Side-chain replacements in a minibinder against uracil phosphoribosyltransferase

The target, bacterial uracil phosphoribosyltransferase or possibly one domain of it: MKKLIVTRHPALVEYLRQLDLVDSSAEVVTHATPDKVAGRHVYGVLPHHLSCLCTAYTEVPLLLPVELRGHELTLAQVEQYAQPVQTYTVQIII

The starting binder, 66 residues long: DNYEVEIFDARGYRIFVIKDKDTGYSTLIILDKDGNVVFRLRAPIKVVQEPDGSVYLLIPKEALNQ

Computed backbone of the complex, before any changes:
């Protein structure tokens, strides 16, 4: 199962590699589409109409202070503000 | 008294998500149309209800390896 990282933050890719969750073969995109995410193990933050298409969805939330939102983050900032990594199966029931 | 119960009816199943607010753990119970329990899981499940009426369960994958 090919891993996919969905993020606008290059430092988040480095962070996930430091955690040994992904390697250099993982595909990185900044915008998720149904055909990209379907049947894959996705790392990032997705709307749930997309995360429910994933075989596995590893949510990587960043609780950024307002002044950092929209800015390029350093690895240190990602490490500081990343919330615990959790892997889900997302099931649509209605 | 510190529980939140959500009930959904979908595709002939009745789905209960019973959240213990103190622990954050939920009990997911699925009944078939005859009232039989066909699935039960205790896990920190998130329930997401969207404005369009869709409902998603976020189930930690490690809980499914039990």
């Amino acid at each position: 199962m090919k891993k996919l990282i969905v993020t606008r933050h290059p430092a988040l890719v480095e962070y996930l590699r430091q955690l040994d969750l992904v390697d250099s073969s993982a595909e990185v995109v900044t915008h998720a589409t149904p055909d990209k995410v379907a049947g894959r193990h996705v790392y990032g933050v997705l709307p749930h109409h997309l995360s429910c298409l994933c075989t596995a969805y590893t949510e990587v939330p960043l609780l950024l202070p307002v002044e950092l939102r929209g800015h390029e983050l350093t690895l240190a900032q990602v490490e500081q503000y990343a919330q615990p990594v959790q892997t889900y199966t997302v099931q649509i029931i209605i | 008294d510190n529980y939140e119960v959500e009930i959904f009816d979908a595709r002939g199943y009745r789905i209960f998500v019973i959240k213990d607010k103190d622990t954050g753990y939920s009990t997911l119970i699925i009944l078939d149309k005859d009232g039989n329990v066909v699935f039960r899981l205790r896990a920190p499940i998130k329930v997401v209800q969207e404005p369009d009426g869709s409902v998603y369960l976020l189930i930690p994958k490690e809980a499914l390896n039990q």

The site combines the target's last strand, from Q86 to I94, with a helical patch at H48, H49 and C52. Binder strand 6 pairs with that target strand through backbone hydrogen bonds from V55, L57 and I59, and K61 continues the pairing at the start of the binder's helix. Every structure here is computed, and every verdict on binding comes from a prediction, not a measurement.

Each step makes replacements in the incumbent, the best design so far, and is compared with it.

Step 1. Is the R42Y/Q49R variant predicted to be a stronger binder than the starting design?

Result: Yes, stronger, and both replacements are carried forward. Binder positions 42 and 49, on strands 4 and 5, make no steady contact with the target before or after. Elsewhere, binder R11 gains a hydrogen bond to the backbone of target I92. The effect may be indirect, and neither replacement can be credited alone.

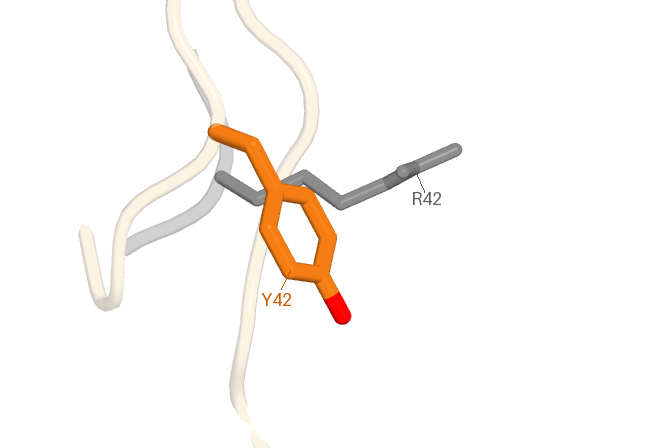
R42Y, with no target residue near enough to draw; close-ups show the old side chain in gray, the new in orange and target residues in blue. The close-ups each come from a single predicted structure, whose polar contacts are dashed; a bond that most other predictions lack is treated as absent in the text.

Step 2. Would the A10I variant be expected to outcompete the incumbent for the target?

Result: No, it would plausibly lose. On binder strand 1, A10 only grazes target I93, whereas isoleucine packs against I93 and I94. However, neighbouring binder R11 loses its bond to target I92. The added bulk may shift this edge of the interface, despite the good hydrophobic match.

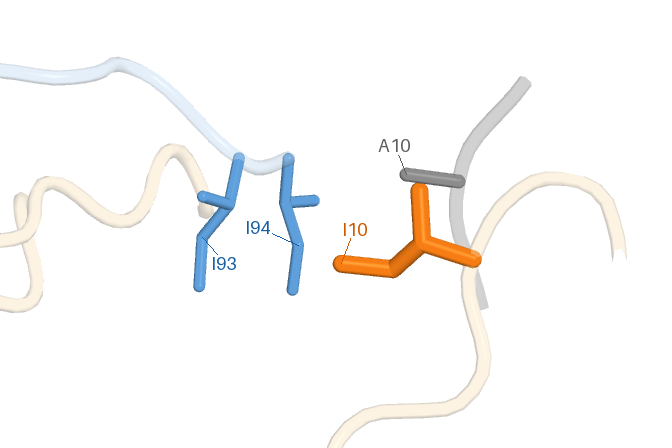
A10I beside target I93 and I94.

Step 3. Does V55A/I59V weaken or strengthen predicted binding?

Result: It weakens it greatly. Both strand 6 positions keep their backbone hydrogen bonds, but A55 no longer packs on target I93, and V59 no longer packs on target T89. Binder I15 also loses touch with I93. The pairing probably needs side-chain packing to support it, though the two losses cannot be weighed separately.

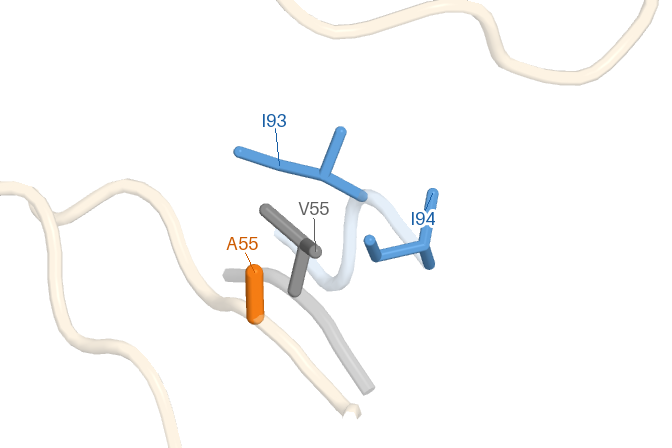
V55A beside target I93 and I94.

Step 4. Is Y56R/K61N likely to damage the interface?

Result: Yes, predicted binding suffers badly, and the model cannot place the variant with confidence. In the incumbent, binder Y56 lies against target H48, H49, C52, V90 and I92, while K61 packs on target A56, T87, Y88 and T89. A flexible, charged arginine may be a poor substitute for the ring, and asparagine has less reach than lysine. Either could be responsible.

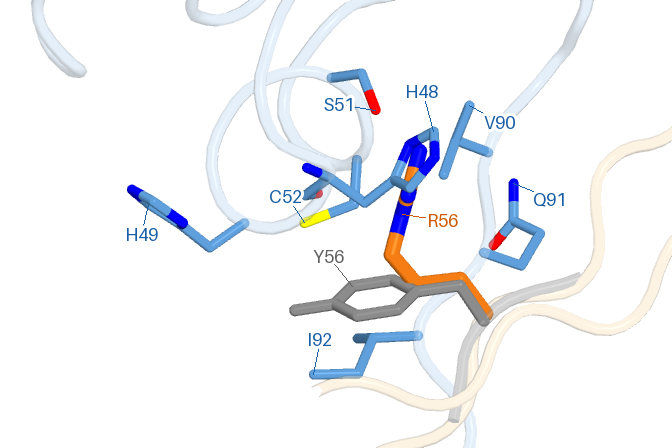
Y56R laid onto the earlier pose, with target H48, H49, C52, V90 and I92.

Step 5. Is the L58I variant a stronger binder than the incumbent in the model?

Result: No, weaker. Leucine on strand 6 touches target H48, Y88 and V90, and isoleucine loses H48. Binder K46 and P60 also lose their contacts with target Y88, and K61 its packing on target T89, although binder E50 gains a hydrogen bond to H48. The two side chains are isomers, so shape is the likely issue: branching closer to the backbone seems to unsettle the neighbours.

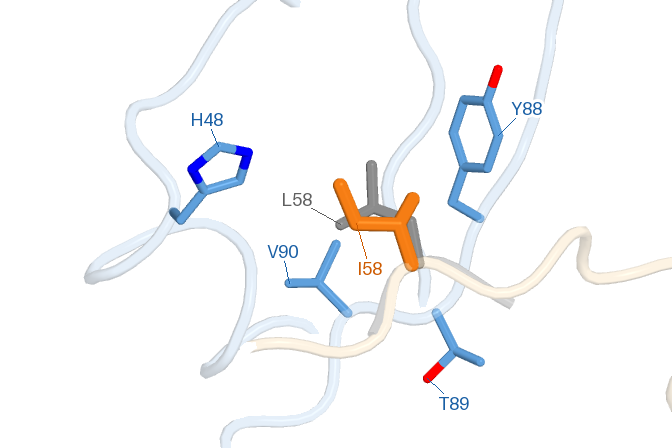
L58I among target H48, Y88, T89 and V90.

Step 6. Would the I59S/K61Q variant be expected to beat the incumbent to the target?

Result: No, it would plausibly lose by a wide margin, and no reliable pose emerges. Binder I59 both pairs with and packs on target T89. Serine removes most of that hydrophobic side chain and is less inclined to form a strand. That could undo the pairing, but this step cannot separate it from the change at 61.

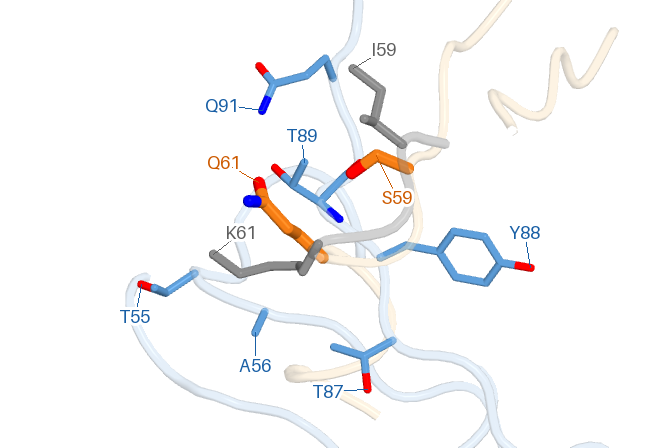
I59S/K61Q laid onto the earlier pose, near target T55, A56, T87, Y88, T89 and Q91.

Step 7. Does K61Q alone weaken or strengthen binding, as modelled?

Result: It strengthens it, and K61Q joins the incumbent. Glutamine keeps lysine's packing and its backbone pairing with target T87. Its amide adds hydrogen bonds to target T89 and the backbone of target T55. These apparently outweigh the loss of binder R11's bond to target I92 and binder I59's packing on T89. The comparison points to I59S as the cause of the collapse in step 6.

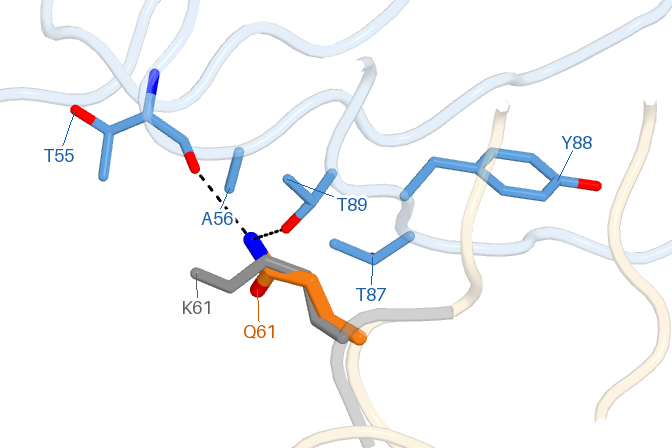
K61Q with target T55, A56, T87, Y88 and T89.

Step 8. Is P44K/Q61T predicted to harm the interface?

Result: No, binding likely benefits, and both replacements are kept. Binder position 44 sits in a loop and has no lasting target contact with either side chain. T61 gives up glutamine's hydrogen bonds and the contact with target A56, but gains a further bond to the backbone of target T87 and still packs on T87, Y88 and T89. Binder I59 regains its packing on T89. A compact polar residue may fit this corner well, though K44 could contribute indirectly.

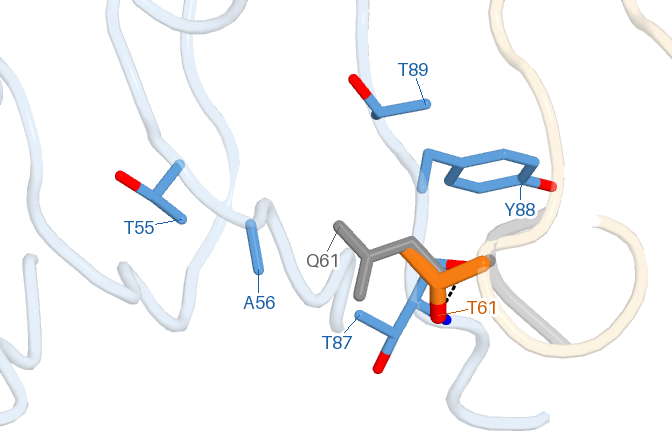
Q61T with target T55, A56, T87, Y88 and T89.

Step 9. Is the L57K/I59V variant computed to bind more strongly than the incumbent?

Result: No, far more weakly, with no dependable placement on the target. Binder L57 pairs with target Q91 and packs on target I93. Lysine would bring a charge to that hydrophobic contact while valine trims the side chain over target T89. Both may undermine the paired strand.

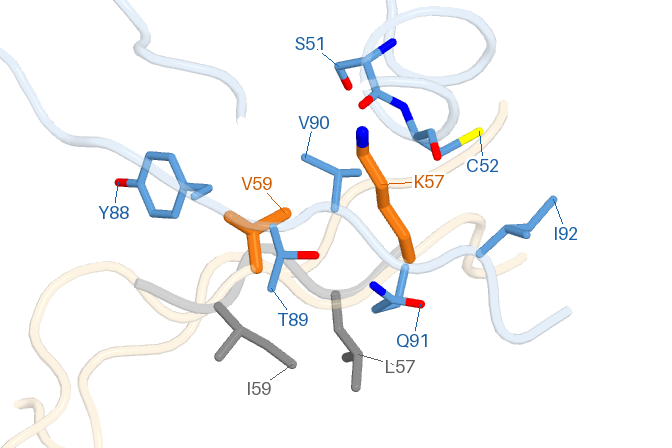
L57K/I59V laid onto the earlier pose, near target S51, C52 and Y88 through I92.

Step 10. Would the Y56E/L57A variant be expected to outcompete the incumbent?

Result: No, it would plausibly lose heavily, and its position on the target is uncertain. Glutamate puts a negative charge where the binder's ring covers target V90, I92 and the helical patch. Alanine removes most of the side chain that meets target I93. Stripping hydrophobic surface from both faces of strand 6 probably explains the loss.

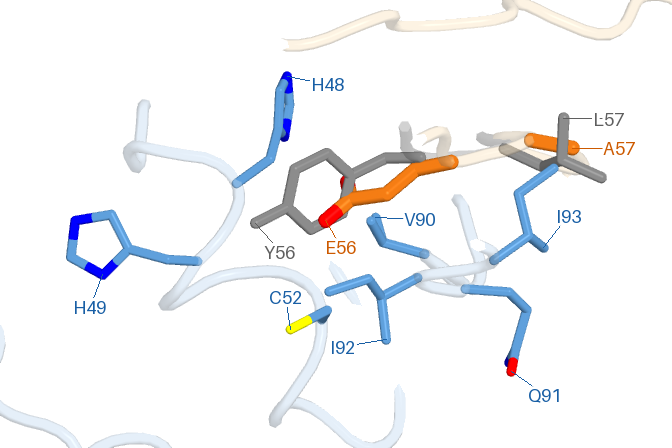
Y56E/L57A laid onto the earlier pose, near target H48, H49, C52 and V90 through I93.

Step 11. Does P60I weaken or strengthen the predicted binding?

Result: It weakens it sharply. At the end of strand 6, isoleucine keeps proline's contact with target Y88 and adds target Q86, and binder E50 gains a hydrogen bond to target H48. But binder K46 loses its packing on Y88 and the salt bridge it makes with target E59 in the incumbent. Proline's rigid ring may set the turn into the helix, a role that extra contact cannot replace.

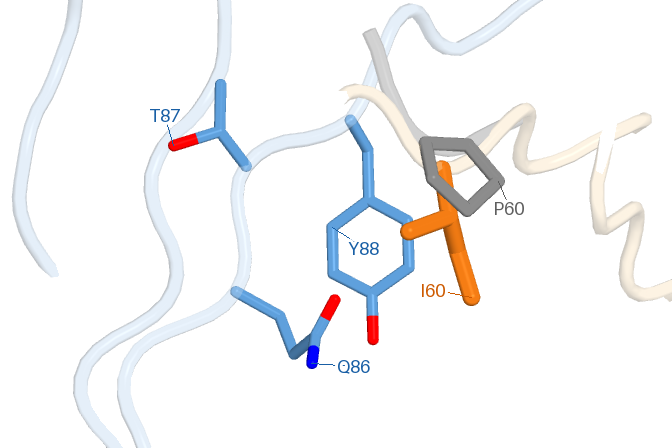
P60I beside target Q86, T87 and Y88.

Step 12. Does the model suggest that L58Y damages the interface?

Result: Yes, binding likely suffers. Tyrosine retains leucine's contacts with target H48, Y88 and V90, reaches target Y57, and hydrogen-bonds to target H48 and S51. Binder E50 also settles against H48. These gains do not explain the decline. Taken with L58I, the outcome suggests a space that suits leucine's particular size and shape.

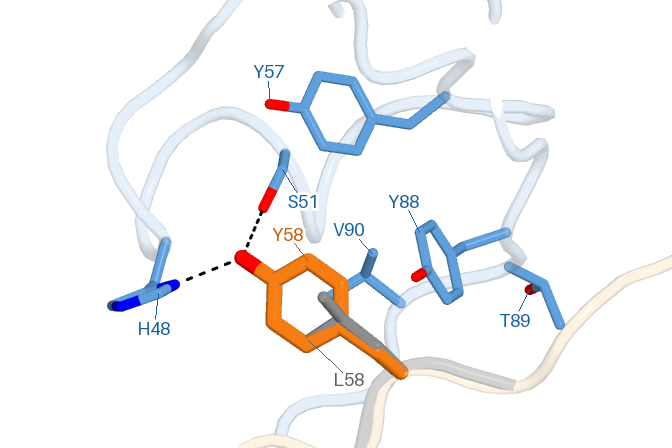
L58Y among target H48, S51, Y57, Y88, T89 and V90.

Step 13. Is the F8M/E50R variant predicted to bind better than the incumbent?

Result: No, worse. Methionine on binder strand 1 still packs on target I93 and I94, and position 50 on strand 5 only brushes target H48 with either charge. Binder A10 gains packing on I93, but binder V55 loses it, and binder L58 loses H48. Central contacts seem to loosen, though which replacement causes this is unresolved.

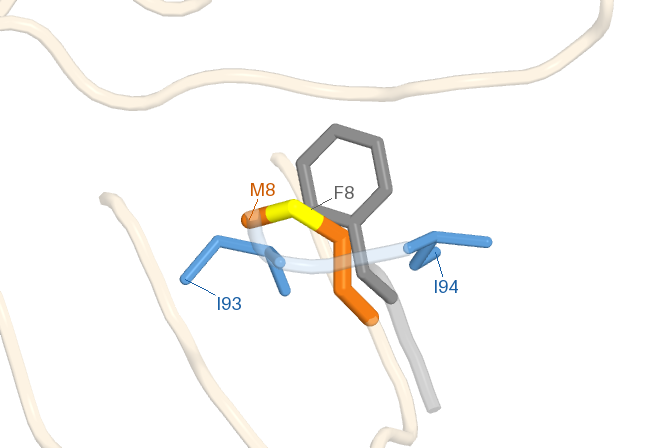
F8M beside target I93 and I94.

Step 14. Would the I59V/P60T variant be expected to displace the incumbent from the target?

Result: No, it would plausibly lose by a long way, and the model finds no trustworthy pose. The pair shortens the binder side chain on target T89 and removes the proline on target Y88. The outcome fits a need for proline suggested by step 11, but valine may share the blame.

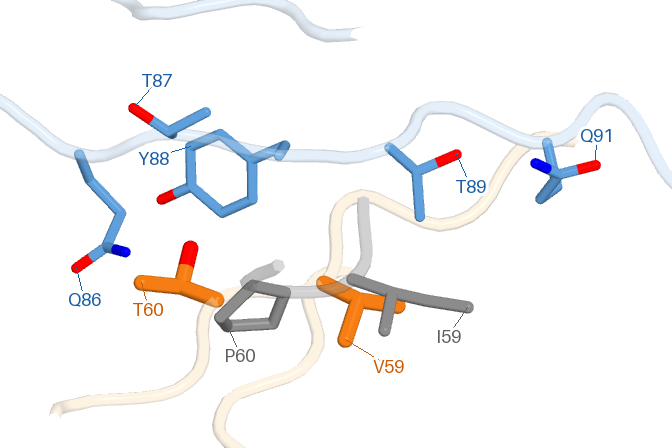
I59V/P60T laid onto the earlier pose, near target Q86 through T89 and Q91.

Step 15. Does Y56R alone weaken or strengthen computed binding?

Result: It weakens it severely, leaving no convincing pose. Losing the binder tyrosine that spans the target's helix and strand is enough on its own, so step 4 need not count against K61N. Since the glutamate variant also fares badly, this patch probably prefers a broad, neutral ring to a charge of either sign.

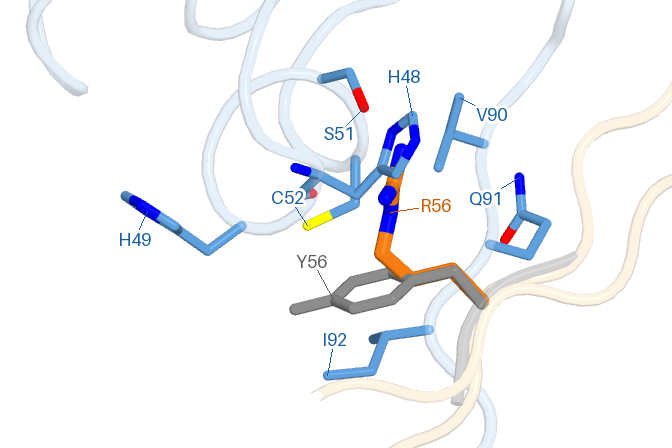
Y56R laid onto the earlier pose, with target H48, H49, C52, V90 and I92.

Step 16. Is V55F/I59V likely to hurt the interface?

Result: Yes, predicted binding drops steeply. F55 keeps its backbone pairing with target I93, but loses the pairing with I94 and the packing on both. Binder F8 also loses I94. V59 retains its contacts with target T89, so suspicion falls on crowding by phenylalanine, although no variant isolates it.

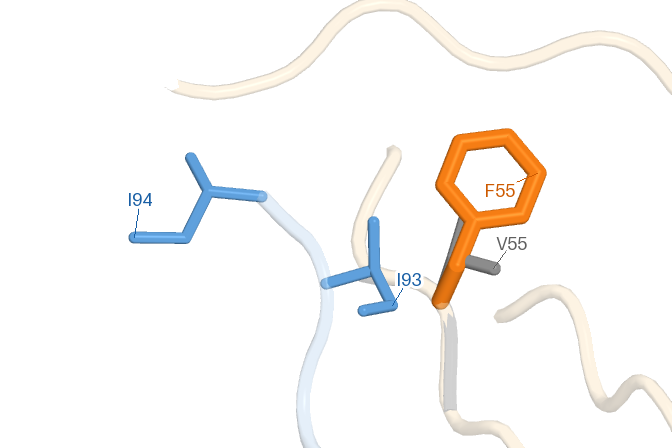
V55F beside target I93 and I94.

Step 17. Is the K46Y/L58N variant modelled as a stronger binder than the incumbent?

Result: No, much weaker, and it cannot be placed reliably. Tyrosine cannot reproduce binder K46's salt bridge to target E59, and asparagine puts a polar amide where binder L58 meets target H48, Y88 and V90. Both changes probably disturb the packing around Y88.

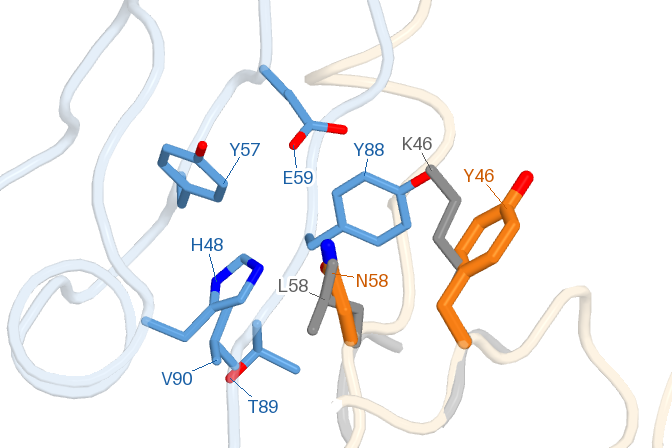
K46Y/L58N laid onto the earlier pose, near target H48, Y57, E59, Y88, T89 and V90.

The best design overall comes from step 8 and carries R42Y/P44K/Q49R/K61T relative to the start. It is predicted to bind far better than the starting design, with a confidently modelled interface.

Its sequence: DNYEVEIFDARGYRIFVIKDKDTGYSTLIILDKDGNVVFRLYAKIKVVREPDGSVYLLIPTEALNQ

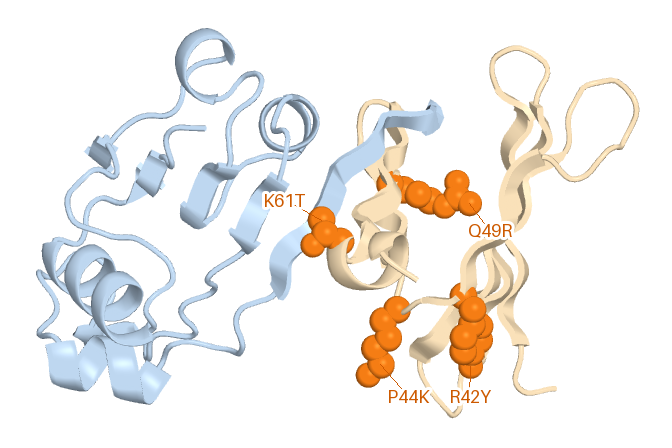
The final complex, with the target pale blue, the binder pale orange and the side chains that differ from the start as orange spheres.

The predictions favor a binder that pairs its backbone with the target's last strand and packs closely on both faces. On one face, binder V55 and L57, backed by F8 and I15, supply hydrophobic cover for the target's terminal isoleucines, and I59 rests on target T89. On the other, binder position 56 is best served by tyrosine and 58 by leucine, bridging the target's strand and helix. Proline is favored at binder 60, and a neutral polar residue, threonine or glutamine, at 61. Lysine at binder 46 complements target E59 and Y88.

The predictions argue against arginine at 56, isoleucine or tyrosine at 58, and isoleucine at 10 or 60. With less certainty, because the changes come in pairs, they discourage resizing 55, shrinking 59, or putting a charge or a small residue at 57. They favor a close fit along the paired strand over simply adding contacts.